Gripping this site on bacterial purine nucleoside phosphorylase posed a mixed chemical problem. Exposed strand edges offered backbone hydrogen bonds, while the side chains around them ranged from flat aromatic rings to long, charged arginines. A 69-residue minibinder had to accommodate them all. Every structure and binding outcome here was predicted by computer, and none was measured.

Target sequence: MTTRGGEAGAGVAPLHDVDAVPGFDAIGAVAFTTTRQRGSFAWQSPDPAIDVFARWSTLAEGLDAHARRLATAHQVHGDTVLVHQPGWDGWLRARGADGHVALAPGTAMAVTVADCVPVFIAHPAGATAIVHSGWRGTVANVTGRAIERLVAAGFAARDLSLHCGPAICGSCYEVSPDVYRALTGRTVPRPTPVDLRAIIVDHASAAGVSRVSTSPWCTRCHNDRFYSHRCGDAGRQLGVIVWGGGASRSG

Starting binder: MLKIKITREGGKLLVQVLNENGVIEQFVLKKLTPEASKLADELNERKDEMTEEEIDEFIRKFVPGYEVV

The two are predicted to dock like this:
């Protein structure tokens, strides 16, 4: 593998082969989605479990400059969000949850995705969140749950930045009429394409988030770069967020 | 009823909570303190099944917890 060289700084391992969240570095967050080139992070995949564990371990070690903690969960396509406390060093895979909030620096958080939307949220005072939002999580507004918890802690919605990462696009994501009605409130006679990221953006805007963006990547259209459940992949990429601190201010 | 499985490797401690369907929660301690090492030995000698409350009590000694919202 050939590394395209810029001068990489000390203290953070170069994160090649990732889709970096635009603009989050300027506010102080490190946020990205991995690609196929980093391999699958799915625990239920054809890859040997020791290889998946090694990938997770390597990722966690690469974040050590920013966080002593990595929080993840067994994802259940629901609306449960966890707010993580400091006071431990390591890696957690918690019971059933689809969202994560850190109200202070020092906790990295990750979700596995293939078509479902990784939603990244950061506040310039050092709070971060990430959610896994498929159609069920979008109907239940798991993104809104994470936003509400940040607001309740004093991180005003108008100061939040939110990014919807690589996911299945509206042209590729055909759903049944029942799913379409659950997502949109509208009735259709046949399977119809729907844009999950557009719905999530509407939810975020309604919650008062002023800085919202969406990745141009579709996991199905660019299945050469990203795993896609709709394409039949068992593999999953990882959405990751961690507060990187004031390093961006010295730039 | 739940079980705890504890594995040591390379100065790290892997703690897994299991039910009949497999691992439902796990965490890895990146640095093994004397307190964590002693707790791991205690838990490994206790091979019986545990309630959710007993599991949560032990887990709090490694990970102080999270709020569910």
């Amino acid at each position: 593998m050939t590394t395209r060289g810029g001068e990489a700084g000390a203290g953070v391992a170069p994160l090649h082969d990732v889709d970096a969240v635009p603009g989050f570095d300027a506010i102080g967050a490190v946020a990205f989605t991995t690609t196929r080139q980093r391999g699958s992070f799915a625990w239920q995949s054809p890859d040997p479990a020791i290889d998946v564990f090694a990938r997770w371990s390597t990722l966690a070690e690469g974040l050590d400059a920013h966080a002593r903690r990595l929080a993840t969960a067994h994802q259940v396509h629901g609306d449960t969000v966890l707010v993580h406390q400091p006071g431990w060093d390591g890696w957690l895979r918690a019971r059933g949850a689809d969202g994560h909030v850190a109200l202070a620096p020092g906790t990295a958080m990750a979700v596995t995705v293939a078509d479902c939307v990784p939603v990244f949220i950061a506040h310039p005072a050092g709070a971060t969140a990430i959610v896994h939002s498929g159609w069920r999580g979008t109907v239940a507004n798991v993104t809104g749950r994470a936003i509400e918890r940040l607001v309740a802690a004093g991180f005003a919605a108008r100061d939040l930045s939110l990014h919807c990462g690589p996911a299945i696009c509206g042209s590729c994501y055909e759903v049944s009429p029942d799913v379409y009605r659950a997502l949109t409130g509208r009735t259709v006679p046949r399977p119809t394409p729907v844009d999950l990221r557009a719905i999530i953006v509407d939810h975020a805007s309604a919650a008062g988030v002023s800085r919202v963006s969406t990745s141009p990547w579709c996991t199905r259209c660019h299945n050469d770069r990203f795993y896609s459940h709709r394409c039949g992949d068992a593999g999953r990429q990882l959405g990751v967020i961690v507060w990187g601190g004031g390093a961006s201010r010295s730039g | 009823m739940l079980k705890i499985k504890i594995t040591r490797e390379g100065g790290k401690l892997l703690v897994q909570v299991l039910n009949e369907n497999g691992v439902i929660e796990q965490f890895v301690l990146k640095k093994l303190t004397p307190e964590a090492s002693k707790l791991a030995d205690e838990l490994n000698e206790r091979k019986d099944e545990m309630t959710e409350e007993e599991i949560d009590e032990f887990i709090r000694k490694f990970v102080p917890g999270y709020e569910v919202v």

Each variant was built from the reference, the best design up to that point, and compared with it.

## Variant 1: K12S and L29F

In the starting binder, K12 on strand 2 formed a salt bridge with target E61, and L29 on strand 3 grazed target D89 and G90. With K12S and L29F, computed binding went down, and both mutations were dropped. The variant could not be placed reliably on the target, so no new contacts could explain the loss.

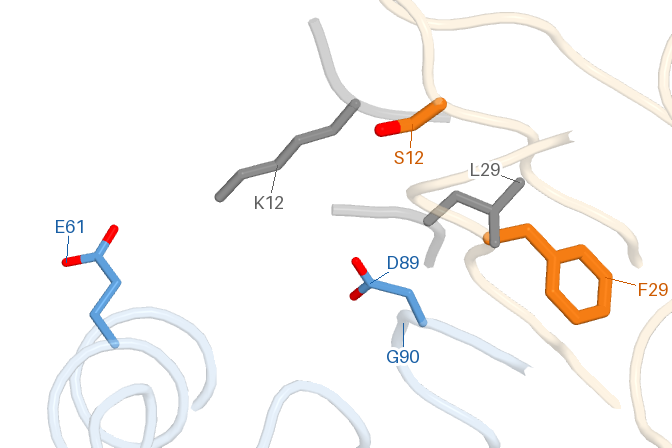
L29F and K12S are shown with target E61, D89 and G90, with old side chains in gray, new ones in orange and target residues in blue. These views use one predicted model apiece and draw its polar contacts as dashes; the description keeps to bonds found in a majority of the models.

## Variant 2: I24M and Q26M

I24M and Q26M changed binder strand 3, where I24 rested against target R95 and Q26 lay against target R93, pairing with its backbone. Computed binding went up sharply, making this the reference.

M26 kept the backbone pairing and reached target W43, F53 and W91, while M24 met target H74. Binder E25 and D56 lost their salt bridges to target R95, but binder V23 and E52 gained backbone hydrogen bonds to target R93 and R95, respectively. Flexible, nonpolar methionine plausibly suited the aromatic surface, although neither mutation was tested alone.

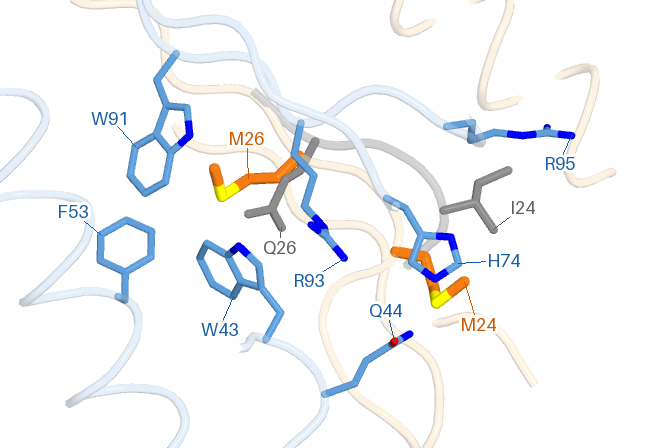
Q26M and I24M appear among target W43, F53, H74, W91, R93 and R95.

## Variant 3: E25N and V28I

On the same strand, E25 touched target A94 and R95, and V28 both leaned on target W91 and paired with its backbone. Combining E25N with V28I sent computed binding down, so the reference stood.

N25 kept the same neighbors and I28 added target F53, but binder M24 lost target H74. The larger isoleucine may have nudged the strand, though the two mutations' effects could not be separated.

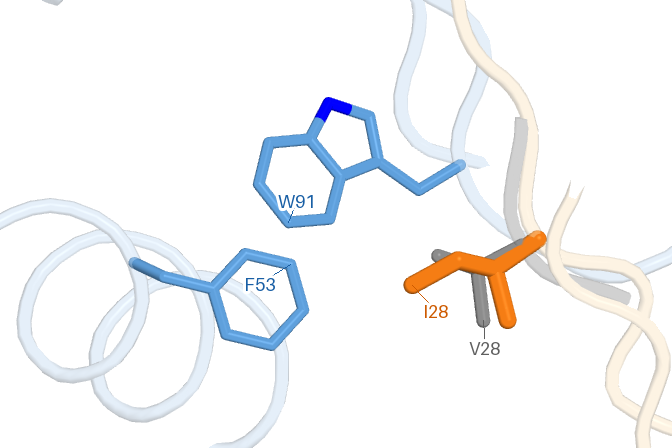
V28I is shown beside target F53 and W91.

## Variant 4: V69E

V69E altered the binder's last residue, on strand 4, which nestled against target V81 and V83 and made backbone hydrogen bonds to target V81 and R145. Computed binding fell, and valine stayed.

E69 only brushed target R149, and contacts disappeared as far away as binder M24 and M26. A charged side chain probably could not secure the strand end against the target's valines.

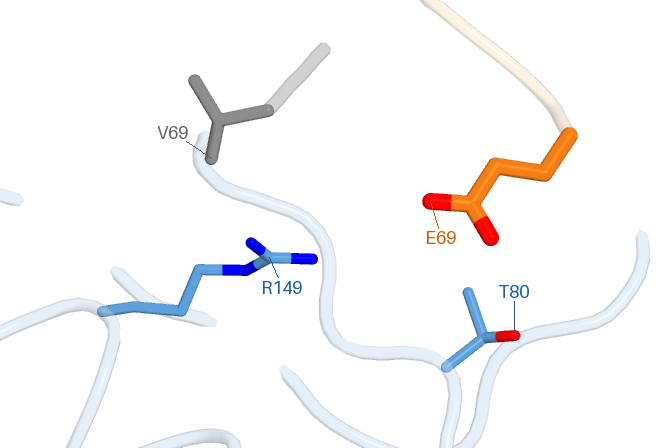
V69E is shown with target T80 and R149, with the old binder overlaid on the new pose.

## Variant 5: E25N and D56Y

This variant paired E25N with D56Y. Binder E25 had touched target A94 and R95, and D56, on helix 2, had also touched R95. Computed binding went up, and both mutations entered the reference.

N25 now hydrogen-bonded to the backbone of target R93, and Y56 lay against R95, although binder E52 lost its bond to that arginine. An aromatic ring offers arginine a broad face, which may have helped, but this pair did not isolate its contribution.

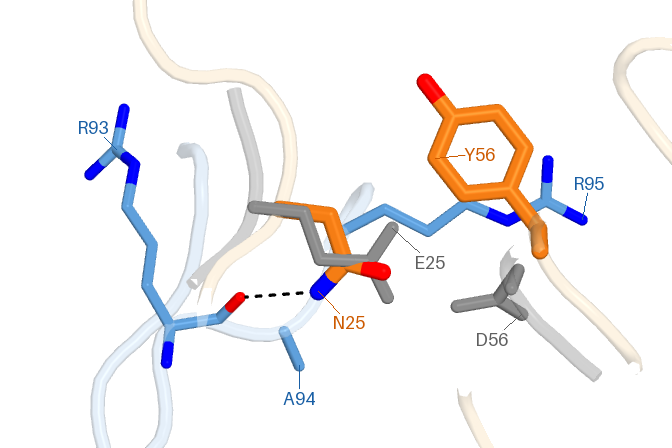
E25N and D56Y appear with target R93, A94 and R95.

## Variant 6: Y56I

Y56I exchanged the binder ring lying against target R95 for a branched aliphatic group. Computed binding dropped steeply, and tyrosine was retained.

I56 still touched R95, but binder M24 lost target H74 and binder N25 lost its bond to target R93. Nonpolar contact alone was apparently insufficient, and the ring's size or shape may have helped seat the surrounding interface.

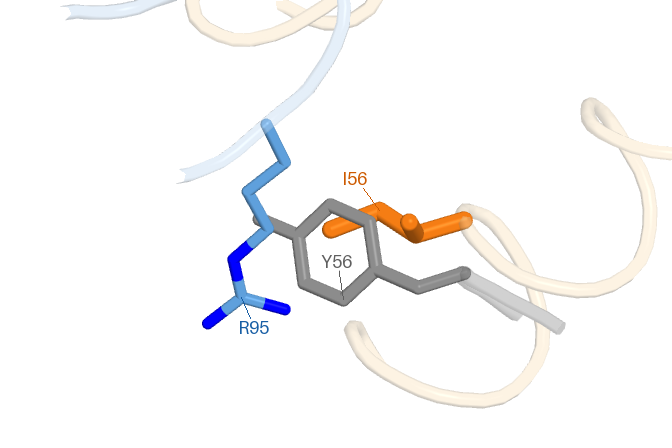
Y56I is shown next to target R95.

## Variant 7: N21E

Binder N21, in a loop, made a backbone hydrogen bond to target Q44. After N21E, computed binding was essentially unchanged, and the reference kept asparagine. E21 made the same bond, consistent with a contact that depended little on the side chain.

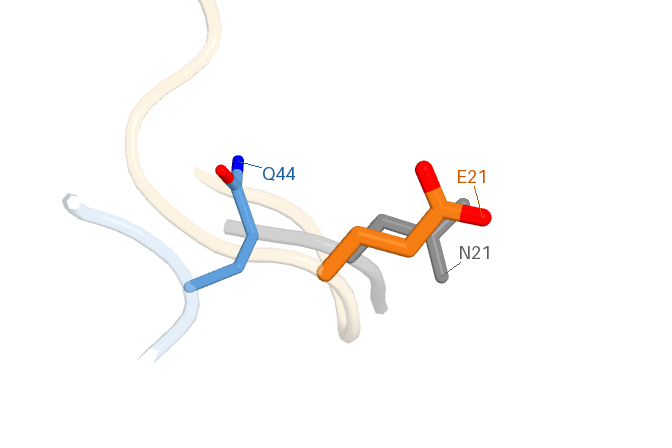
N21E is drawn with target Q44.

## Variant 8: V28E and E67D

V28E changed the valine against target W91, while E67D shortened a strand 4 residue that paired with the backbone of target V83 and formed a salt bridge with target R149. Together they lowered computed binding, and neither was kept.

Both backbone pairings survived, but the packing against W91 and the salt bridge did not. Either loss could have mattered: glutamate is a poor partner for a tryptophan face, and aspartate has less reach.

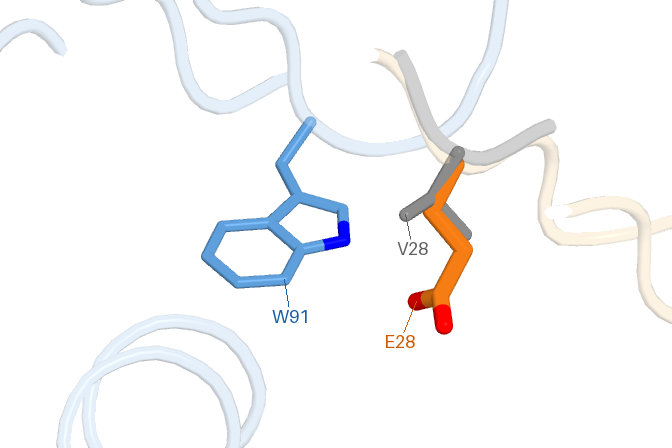
V28E appears alongside target W91.

## Variant 9: K30W

K30W replaced a binder loop lysine that formed a salt bridge with target D64, touched target D89 and G90, and paired with the D89 backbone. Computed binding held about level, leaving the reference in place.

W30 gave up the salt bridge but kept the rest, adding contact with target A60 and W91 and a hydrogen bond to the backbone of target R68. The gains and the loss may have offset each other.

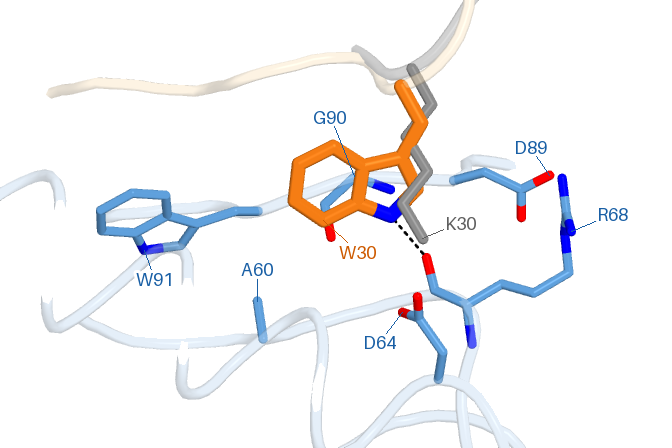
K30W is shown amid target A60, D64, R68, D89, G90 and W91.

## Variant 10: M24S

Binder M24 rested on target H74. When M24S shortened it, computed binding went down, and the mutation was discarded. Serine only skimmed target H74, A94 and R95, suggesting that it was too small to replace methionine's packing.

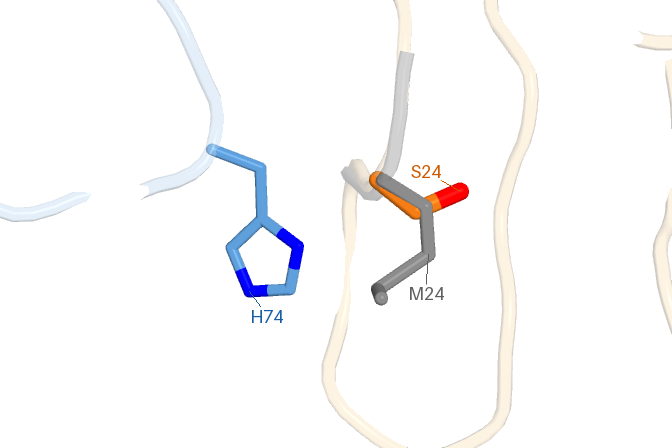
M24S is drawn beside target H74.

## Variant 11: Y56V and G65D

Y56V replaced the ring against target R95, and G65D added a side chain to a binder loop glycine that paired with the backbone of target Q85. A large fall in computed binding followed, so both were set aside.

V56 and D65 scarcely reached those partners. Binder N25 and K30 also lost hydrogen bonds, and new contacts from binder K12 and F27 did not compensate. Losing tyrosine probably hurt, as it had with Y56I, while the share due to G65D remained unknown.

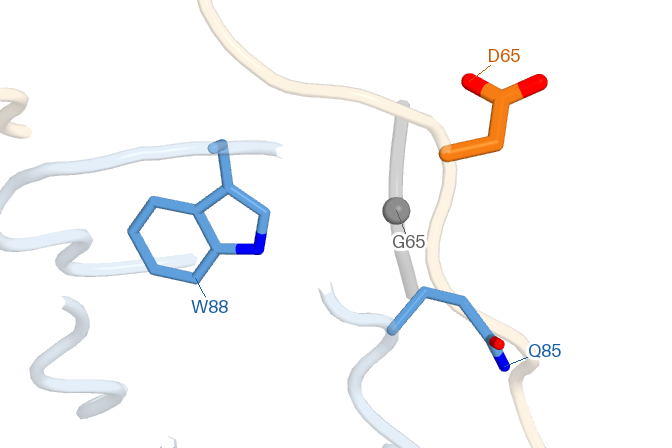
G65D appears with target Q85 and W88.

## Variant 12: K30N and E67Q

K30N and E67Q put neutral amides in place of binder residues that formed salt bridges with target D64 and R149, respectively. There was no clear change in computed binding, and the reference stood.

Both bridges vanished, both backbone pairings remained, and N30 added a hydrogen bond to target D89. The bridges therefore seemed dispensable, which pointed toward V28E as the likelier problem in variant 8.

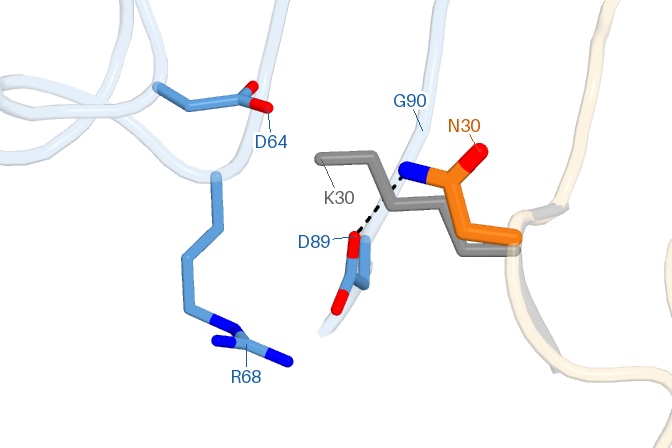
K30N is shown with target D64, R68, D89 and G90.

## Variant 13: M24I and N25E

M24I and N25E restored the starting residues where M24 touched target H74 and N25 bonded to the backbone of target R93. Computed binding declined, and neither reversion was adopted.

I24 still reached H74, but E25 lay against target A94 and R95 without the R93 bond, and binder N21 lost its bond to target Q44. The missing hydrogen bonds offered a plausible explanation, though either mutation could have contributed.

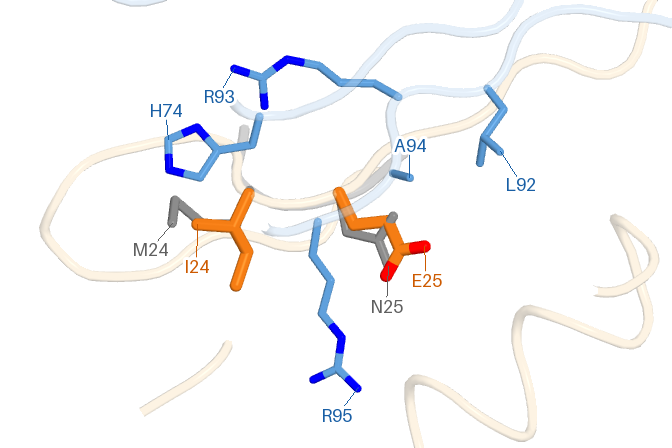
N25E and M24I appear among target H74, L92, R93, A94 and R95.

## Variant 14: M24V and G65I

M24V shortened the side chain on target H74, while G65I replaced the glycine paired with target Q85. Computed binding went down a long way, and the reference was retained.

V24 hardly met H74, I65 lost the backbone pairing, and neighboring binder Y66 came away from target H84. Binder N25 also lost its bond to target R93. Shorter reach at position 24 and a distorted loop at 65 may both have played a part.

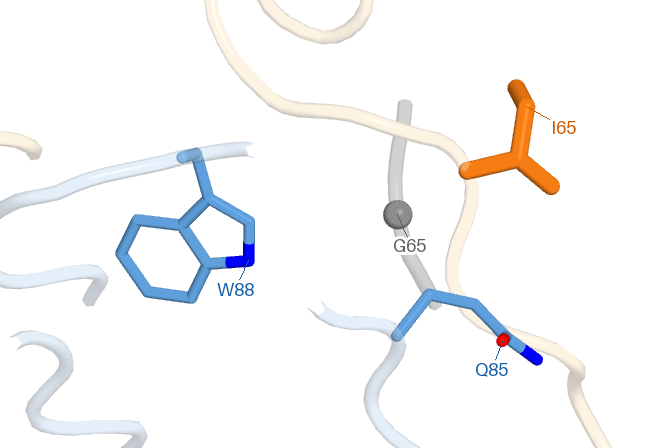
G65I is drawn near target Q85 and W88.

## Variant 15: M24H

M24H put a polar ring where binder methionine had contacted target H74. This took computed binding down, so methionine remained.

H24 made a backbone hydrogen bond to target R93, but the H74 contact was gone, as was binder N25's bond to R93. Histidine probably could not follow the surface as a flexible, nonpolar chain could.

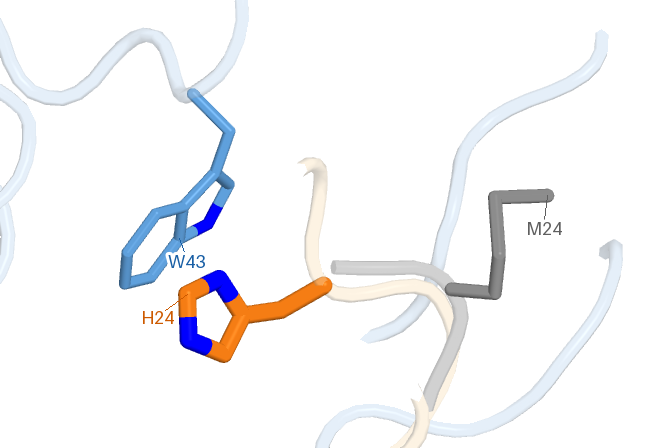
M24H is shown with target W43, with the old binder superimposed on the new pose.

## Variant 16: E53A

Binder E53, on helix 2, formed a salt bridge with target R95. With E53A, computed binding went down, and glutamate was kept. Alanine had no consistent contact with the target, suggesting that this charge pair mattered more than those removed in variant 12.

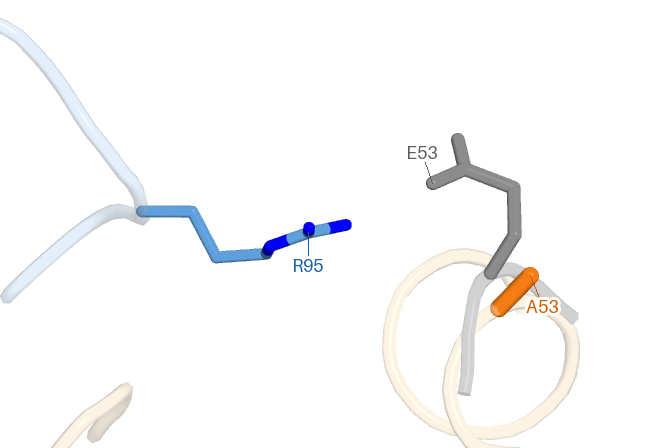
E53A appears beside target R95.

## Variant 17: V23I

V23I enlarged a strand 3 residue whose contact was a backbone hydrogen bond to target R93. Computed binding rose, and this variant became the reference.

I23 preserved the bond and also pressed against target W43 and R93. The extra carbon likely let it reach the tryptophan ring and the arginine's nonpolar stem without disturbing the backbone.

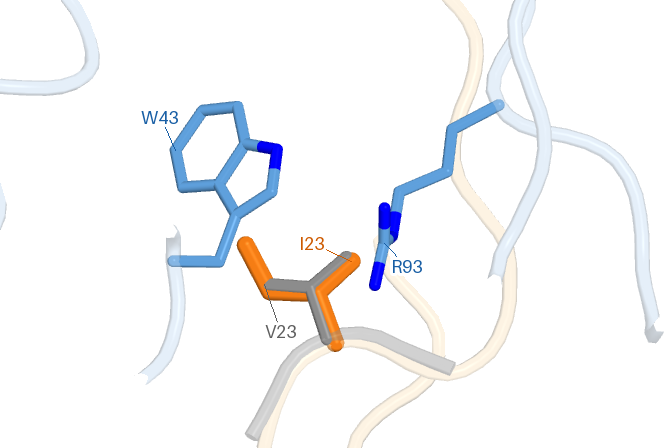
V23I is shown with target W43 and R93.

## Variant 18: I23A and G65L

I23A trimmed the side chain touching target W43 and R93, and G65L replaced the glycine paired with target Q85. Computed binding fell sharply, and neither mutation was carried forward.

A23 kept its backbone bond but lost the packing, while L65 made only glancing contact with Q85. Every replacement of binder G65 had lost that pairing, hinting that the loop needed glycine's backbone freedom, but each had come with a second mutation.

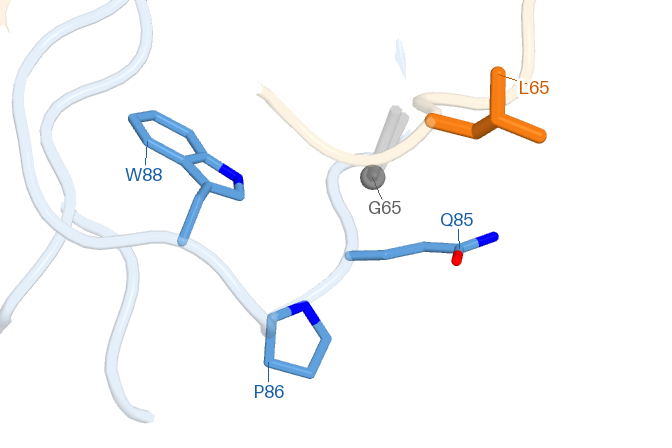
G65L is drawn with target Q85, P86 and W88.

## What the predictions favored

The best design was variant 17, carrying V23I, I24M, E25N, Q26M and D56Y. Its computed binding was far above that of the starting binder, and its interface was predicted with confidence.

Final binder: MLKIKITREGGKLLVQVLNENGIMNMFVLKKLTPEASKLADELNERKDEMTEEEIYEFIRKFVPGYEVV

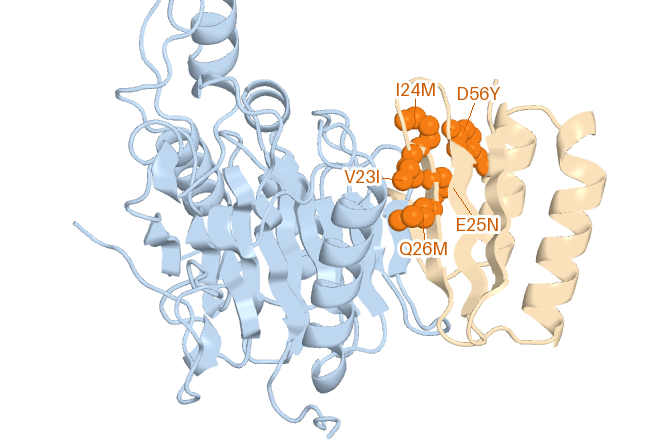
The whole final complex shows the target in pale blue and the binder in pale orange, with side chains that differ from the start as orange spheres.

The predictions favored a binder anchored by backbone pairing: binder M26 and V28 with target R93 and W91, and binder E67 and V69 with target V83 and V81. Binder F27, V63, Y66 and V68 added nonpolar packing, though they were never varied.

On strand 3, the favored side chains were nonpolar with enough reach: I23 against target W43, M24 against target H74, and M26 among target W43, W91 and R93. Binder N25 supplied a hydrogen bond, although its benefit was never isolated. Target R95 was best served by an aromatic ring at binder position 56 and an acid at 53. Binder positions 21 and 30 tolerated the changes tried, and 67 accepted glutamine alongside K30N.

The predictions argued against small or polar residues at binder position 24, branched aliphatic residues at 56, and glutamate in place of valine at 69 and probably 28. With less certainty, they also favored leaving position 65 as glycine, with its backbone paired to target Q85.